Side-chain mutations in a 63-residue minibinder modelled against a bacterial FAS1 domain-containing protein

The target was a FAS1 domain-containing protein from Bacteria, and the binder was a helical minibinder of 63 residues. The site poses a mixed chemical problem. Much of it is a greasy helical surface of leucine, alanine and phenylalanine side chains, which rewards nonpolar contact. Around that surface lie acidic side chains, a proline-containing loop and exposed backbone groups, which call for charge, hydrogen bonding or close packing. A binder must satisfy both without burying polar groups that have no partner. The structures and the effects on binding described here are presumably reasonable guesses from a structure prediction model; none was measured.

Target sequence: MKNLILTSALLLSGSAFAGGGSMVPSGNTIASIVANDPNFSTLLAAVQAAGLVDTLNSAGPFTVFAPTNAAFAKIPEADLNALLNDPAQLKALLLYHVVPGRVTAAQVTKLTSAKTVNGANINVSTSGGMVMINDATVTKADVRASNGVIHVIDTVLMP

Starting binder sequence: QSFEDLSEEEQMRIWREDQSRYHREGLSLRDFFKSEAGREHARYLKRKYPRAFRMIYRLVLLQ

Computed backbone of the complex, before any changes:
């Protein structure tokens, strides 16, 4: 029944009683959504290795273009090798998937570009009725998180 | 017989439940991949998405 310790309703578990760190922010943060969905296992591994989990749990708000495992499988071998051998390049690539603010699909479609946390721009277009971010298609939009929004993409964004 | 006979959707649901439990318990992604369910998920990824699995292997499992 109640080993949702995250729910903690049972323990007289008022935050102060628990002594610091009261509840894990429950959550539906971007980091939590990524951590709980096996379609993002590769993204989660990369985010953890780059030290970005705390960033994606922070207040934001953020918009994250989240590649699936299938998207990561499309990375050319040379690019994959470069990323695996250069932690700074991996972190920069991941931050290229993050836009400050909560930008819904409706708002995204009104843009031609947006500046990422990486500092580089992404390009926004439409092809065949589908929203495109650079070469990537948004396959599922407006996945709500407590600290932002996720748009699922089928290709890793490469600056 | 069993797990491998399930549809991909059912396999993903089982992996989601187990991975979510590991996350809630504060256990690492590495710990998940050492579990029975995690090893099945890793075999699935290695078969279906080998380059994605190589990232997981290098970034999580070799640590």
């Amino acid at each position: 029944m109640k080993n949702l310790i995250l729910t903690s309703a049972l323990l007289l578990s008022g935050s102060a009683f628990a002594g610091g760190g009261s509840m894990v922010p429950s959550g539906n943060t971007i980091a939590s959504i990524v951590a709980n969905d096996p379609n993002f296992s590769t993204l989660l591994a990369a985010v953890q290795a780059a030290g970005l989990v705390d960033t994606l749990n922070s207040a934001g708000p953020f918009t994250v273009f989240a590649p699936t495992n299938a998207a990561f499988a499309k990375i050319p071998e040379a690019d994959l090798n470069a990323l695996l051998n250069d932690p700074a390049q991996l972190k920069a690539l991941l931050l290229y998937h993050v836009v400050p603010g909560r930008v819904t699909a409706a708002q995204v479609t009104k843009l031609t570009s947006a500046k990422t946390v990486n500092g580089a721009n992404i390009n926004v277009s439409t092809s065949g009725g589908m929203v495109m971010i650079n070469d990537a298609t948004v396959t599922k939009a407006d996945v709500r998180a407590s600290n932002g929004v996720i748009h699922v993409i089928d290709t890793v964004l490469m600056p | 017989q069993s797990f491998e006979d399930l549809s991909e959707e059912e396999q993903m649901r089982i992996w989601r439940e187990d991975q979510s439990r590991y996350h809630r318990e504060g256990l690492s992604l590495r710990d998940f991949f050492k579990s029975e369910a995690g090893r099945e998920h890793a075999r699935y990824l290695k078969r279906k998405y080998p380059r994605a699995f190589r990232m997981i292997y290098r970034l999580v499992l070799l640590q």

In the starting model, the binder's first helix lay along target residues Ser32 to Asn39, and its last helix covered the surface around Phe72, Leu80 and Leu84. Each mutant below carried one mutation and was compared with the working design, meaning the best design up to that point.

The first mutation was Met55→Leu, in the binder's last helix. The mutant ranked higher than the starting design and became the working design. Met55 had packed against target residues Thr42, Phe72, Leu80 and Leu84, and Leu55 touched the same four. The contact list therefore does not explain the gain, although a branched, purely hydrocarbon side chain plausibly suits this nonpolar pocket.

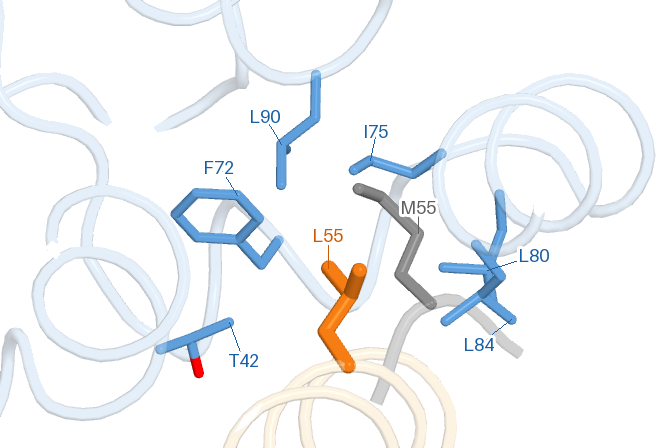
Binder mutation Met55→Leu, with the old side chain in gray, the new one in orange and target residues Thr42, Phe72, Ile75, Leu80, Leu84 and Leu90 in blue. Dashes in these pictures mark polar contacts in a single prediction; the text goes by what most predictions agree on, which may be fewer bonds.

Arg51→Glu, also in the last helix, was expected to make a much weaker binder, and the working design stood. The arginine side chain had hydrogen-bonded to the target backbone at Ala73 and Ile75 while packing on Leu80. Glu51 still touched Ala73 and Leu80 but made neither hydrogen bond, and the pose shifted. Placing a negative charge near the target's Glu77 probably added repulsion to that loss.

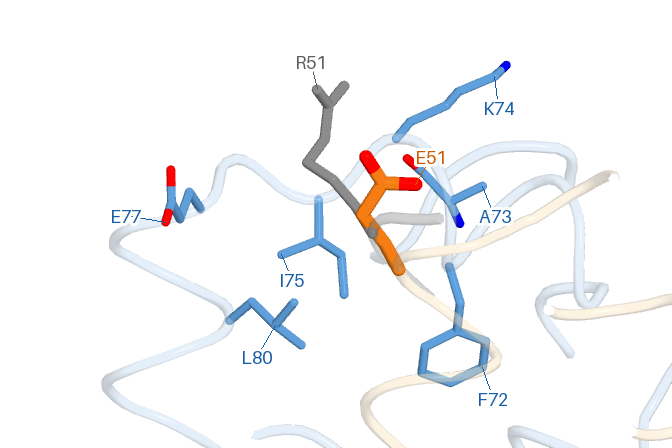
Binder mutation Arg51→Glu, shown with target residues Phe72, Ala73, Lys74, Ile75, Glu77 and Leu80.

With His23→Gln, in the first helix, the modelled interaction got weaker, so His23 was retained. The histidine had packed on the target's Ser32 and Ala35 and hydrogen-bonded to Ser32, whereas Gln23 kept only the Ala35 contact in a shifted pose. Loss of the aromatic ring may have contributed, but the movement of the pose makes any single cause uncertain.

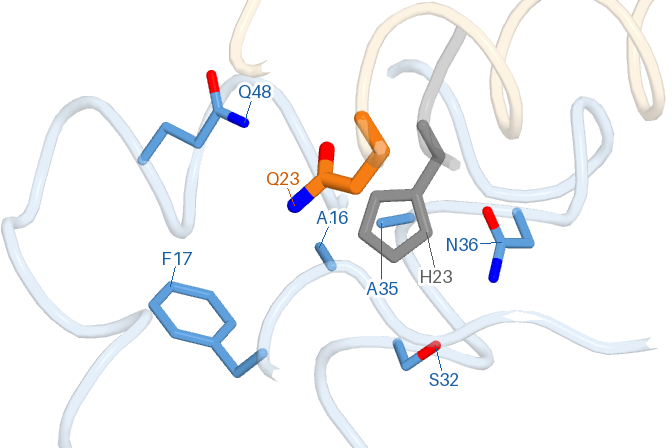
Binder mutation His23→Gln, shown with target residues Ala16, Phe17, Ser32, Ala35, Asn36 and Gln48.

Arg54→Asn, on the last helix, ranked lower than the working design and was not carried forward. Arg54 had formed a salt bridge with the target's Glu77, hydrogen-bonded to Asn81 and packed on Leu80. The shorter, uncharged Asn54 retained only the Leu80 contact. Losing the two polar interactions is a possible reason, though not a proven one.

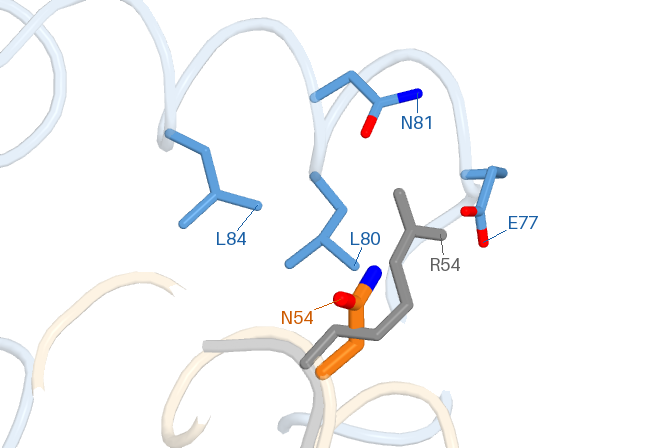
Binder mutation Arg54→Asn, shown with target residues Glu77, Leu80, Asn81 and Leu84.

Asp18→Glu, in the first helix, was expected to enhance affinity, and this mutant became the working design. Neither acid made a steady contact with the target, and the charge was unchanged. The only difference recorded at the interface was a loss, that of the hydrogen bond from the binder's His23 to the target's Ser32. The contacts leave the improvement unexplained, and they suggest that this hydrogen bond was dispensable.

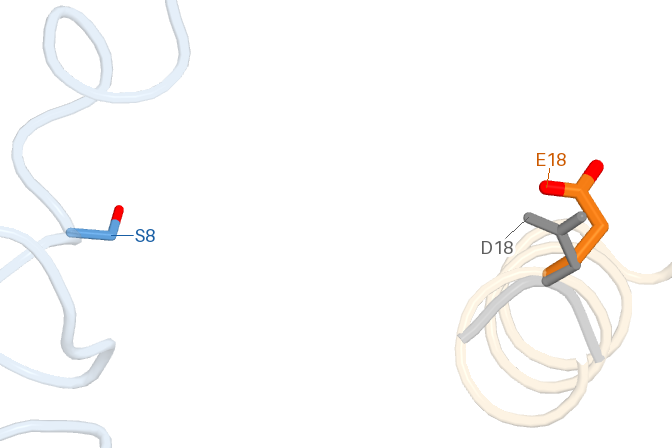
Binder mutation Asp18→Glu, shown with target residue Ser8.

Lys34→Arg, in the second helix, left the predicted ranking essentially unchanged, and the working design kept its lysine. Neither side chain had a steady target contact, and both carry a positive charge, so a neutral result was unsurprising. Elsewhere, the binder's Arg58 lost its hydrogen bond to the target backbone at Leu84, without a visible penalty.

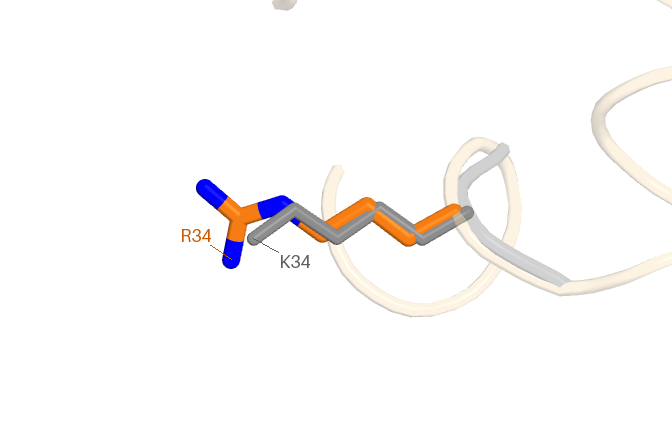
Binder mutation Lys34→Arg, at a position with no target residue close enough to be drawn.

Arg54→Lys was expected to bind about as well as the working design, which was left as it was. Lys54 preserved the salt bridge with the target's Glu77, the hydrogen bond to Asn81 and the packing on Leu80, and it added a contact with Leu84. Both residues are long and positively charged, which probably accounts for the near equivalence.

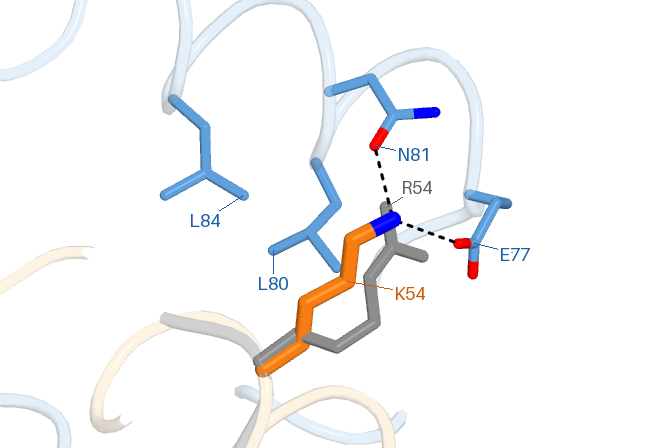
Binder mutation Arg54→Lys, shown with target residues Glu77, Leu80, Asn81 and Leu84.

Arg51→Trp greatly weakened the modelled interaction, and the arginine stayed. Trp51 packed on the target's Ala73, Glu77 and Leu80, so contact area was not obviously lacking. What disappeared were the side chain's hydrogen bonds to the backbone of Ala73 and Ile75, along with the neighbouring salt bridge between the binder's Arg54 and Glu77. A bulky aromatic ring apparently could not make up for the missing polar interactions.

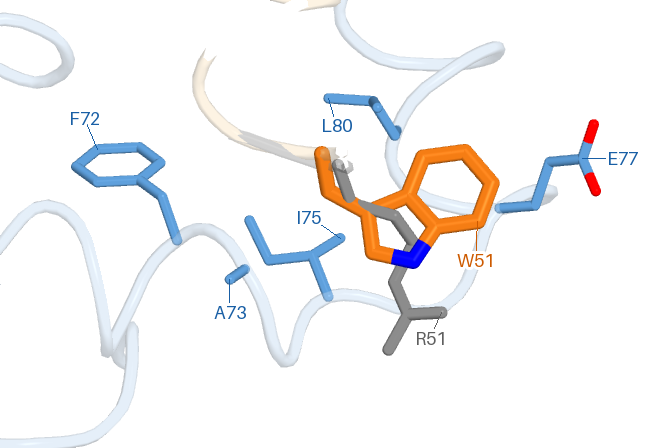
Binder mutation Arg51→Trp, with the old binder laid onto the new pose and target residues Phe72, Ala73, Ile75, Glu77 and Leu80 drawn.

Arg58→Tyr, near the end of the last helix, ranked level with the working design and was not adopted. The arginine had packed on the target's Leu84 and hydrogen-bonded to its backbone, and Tyr58 did both as well. Tyrosine combines a large nonpolar surface with a polar hydroxyl group, so it could plausibly replace arginine here even without the charge.

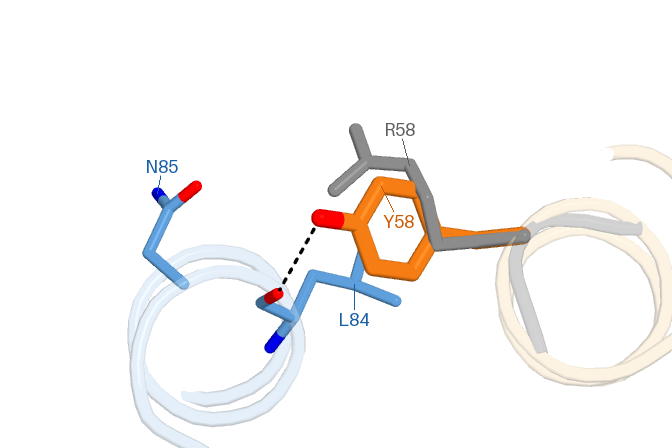
Binder mutation Arg58→Tyr, shown with target residues Leu84 and Asn85.

Arg54→His produced no clear change in expected affinity, and Arg54 remained in the working design. His54 lost the salt bridge with the target's Glu77 and the hydrogen bond to Asn81, but it packed on both Leu80 and Leu84. The added nonpolar contact may have offset the polar losses. At the least, the salt bridge did not appear to be essential.

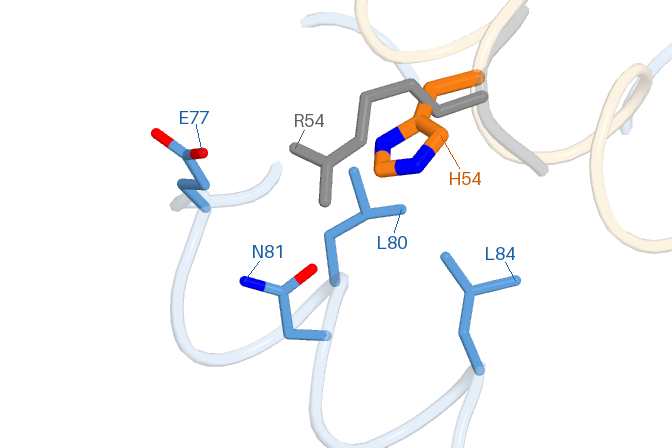
Binder mutation Arg54→His, shown with target residues Glu77, Leu80, Asn81 and Leu84.

Leu55→Lys, at the position first changed from methionine, was expected to be a far weaker binder, and Leu55 was kept. The leucine had packed against the target's Thr42, Phe72, Leu80 and Leu84. For the lysine mutant the model gave no placement that could be trusted, so its individual contacts cannot be read. Burying a charged amine in this largely nonpolar pocket is the likely problem.

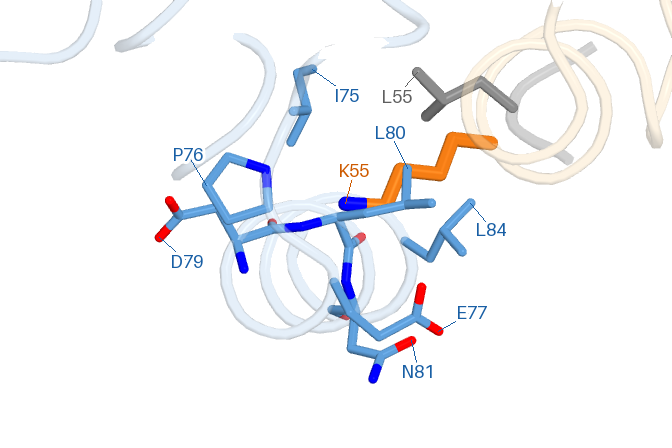
Binder mutation Leu55→Lys, with the variant laid onto the earlier design's pose and target residues Ile75, Pro76, Glu77, Asp79, Leu80, Asn81 and Leu84 drawn.

Arg51→Ile was expected to reduce affinity, and it too was set aside. Ile51 packed on the target's Ala73 and Leu80 but could not form the side-chain hydrogen bonds that arginine made to the backbone of Ala73 and Ile75. Acidic, aromatic and aliphatic replacements had now all ranked lower here, and the loss of those hydrogen bonds was common to them.

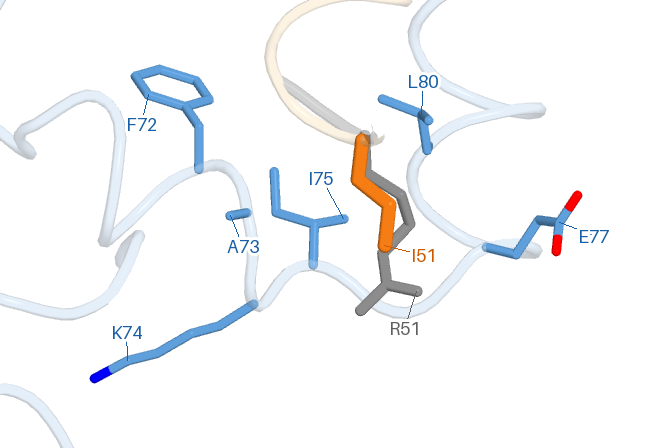
Binder mutation Arg51→Ile, shown with target residues Phe72, Ala73, Lys74, Ile75, Glu77 and Leu80.

Gln19→Met, in the first helix, ranked higher and became the working design. Gln19 had hydrogen-bonded to the target backbone at Ala35. Met19 gave that up and packed on Asp37, Pro38 and Ser41 instead, while the binder's neighbouring Ser20 lost its hydrogen bond to the backbone of Asn36. A flexible nonpolar side chain against the proline loop probably outweighed both polar losses.

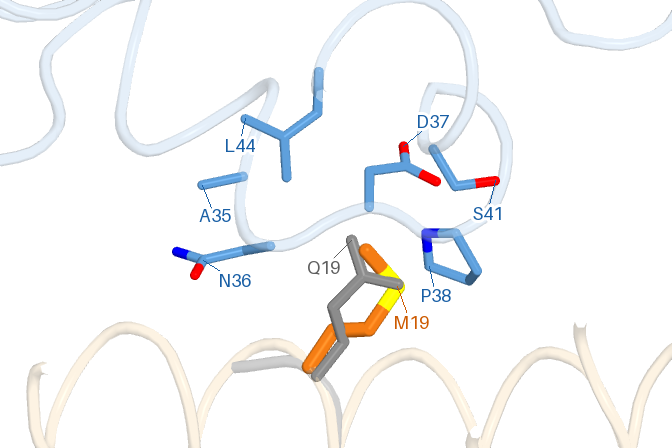
Binder mutation Gln19→Met, with the old binder laid onto the new pose and target residues Ala35, Asn36, Asp37, Pro38, Ser41 and Leu44 drawn.

Arg54→Thr ranked about the same as the working design, which did not change. Thr54 kept the packing on the target's Leu80 but lost the salt bridge with Glu77 and the hydrogen bond to Asn81. Asn54 had shown the same pattern at its own site and ranked lower, so these contacts alone do not separate the two. The asparagine was also tested in an earlier background, before the mutations at positions 18 and 19.

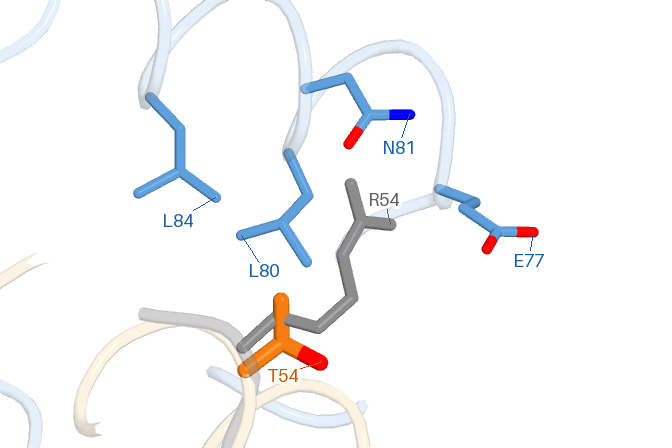
Binder mutation Arg54→Thr, shown with target residues Glu77, Leu80, Asn81 and Leu84.

Glu40→Lys, in the third helix, was predicted to be neutral and was not carried forward. Neither residue made a steady target contact, despite the reversal of charge. Small gains appeared elsewhere: the binder's Arg16 packed on the target's Asp37, and His41 hydrogen-bonded to the backbone of Pro38. Neither translated into a better ranking.

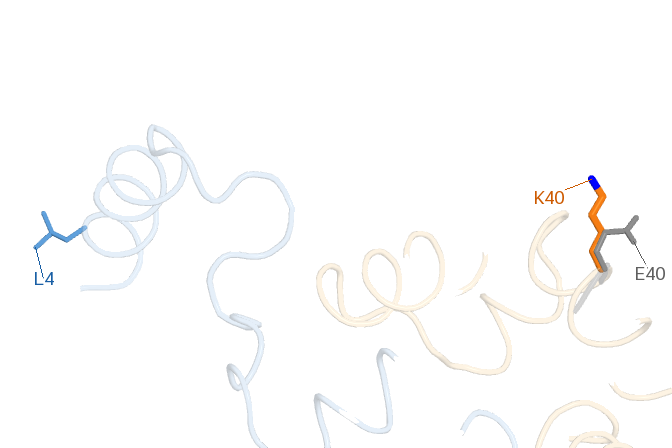
Binder mutation Glu40→Lys, shown with target residue Leu4.

Ser20→Ala, in the first helix, left the modelled interaction at much the same strength, and the serine remained. Both side chains packed on the target's Asn36. Ser20 was no longer hydrogen-bonding to the target in the working design, so removing its hydroxyl group probably cost little.

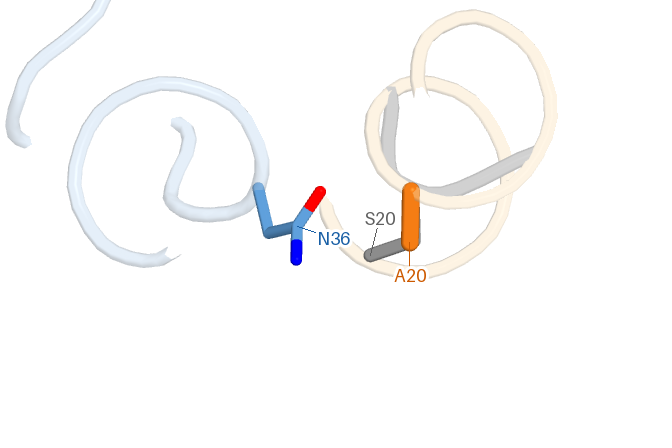
Binder mutation Ser20→Ala, shown with target residue Asn36.

Glu17→Arg, also in the first helix, gave an expected affinity close to that of the working design, and Glu17 was retained. Neither side chain had a steady target contact. Nearby, the binder's Arg16 gained packing on the target's Asp37 while His23 lost its contact with Ser32, and the ranking barely registered either change.

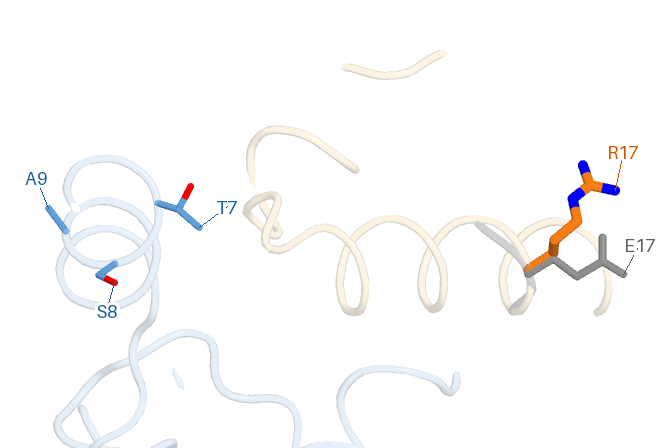
Binder mutation Glu17→Arg, shown with target residues Thr7, Ser8 and Ala9.

The best design overall therefore combined Met55→Leu, Asp18→Glu and Gln19→Met, and it ranked far higher than the starting design.

Final binder sequence: QSFEDLSEEEQMRIWREEMSRYHREGLSLRDFFKSEAGREHARYLKRKYPRAFRLIYRLVLLQ

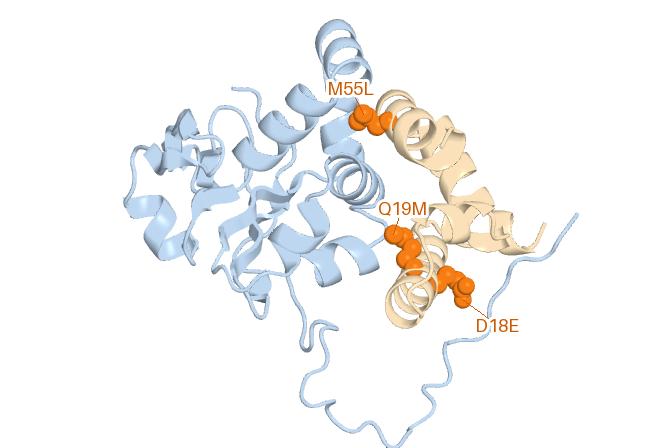
The whole final complex, with the target in pale blue, the binder in pale orange and the side chains that differ from the start shown as orange spheres.

Taken together, the predictions favor a binder that meets this target with nonpolar side chains over its greasy surface and a few well-placed polar ones at the edge. Position 55 called for a nonpolar residue facing Thr42, Phe72, Leu80 and Leu84: leucine ranked above methionine, and lysine was strongly disfavored. Position 51 called for arginine, whose side chain reached the backbone of Ala73 and Ile75; glutamate, tryptophan and isoleucine all ranked lower. At position 19, methionine against Asp37, Pro38 and Ser41 was preferred to a hydrogen-bonding glutamine.

Other positions gave softer lessons. Histidine was favored over glutamine at position 23, though its hydrogen bond to Ser32 seemed dispensable. Position 54 tolerated lysine, histidine and threonine, so its salt bridge with Glu77 looked optional; asparagine is best avoided there, for reasons that remain unclear. Tyrosine could stand in for arginine at position 58, and alanine for serine at position 20. At positions 17, 34 and 40, which lacked steady target contacts, the mutations tried made little difference. Position 18 also lacked such contacts, yet glutamate ranked above aspartate there, a preference best treated as an observation without a known cause.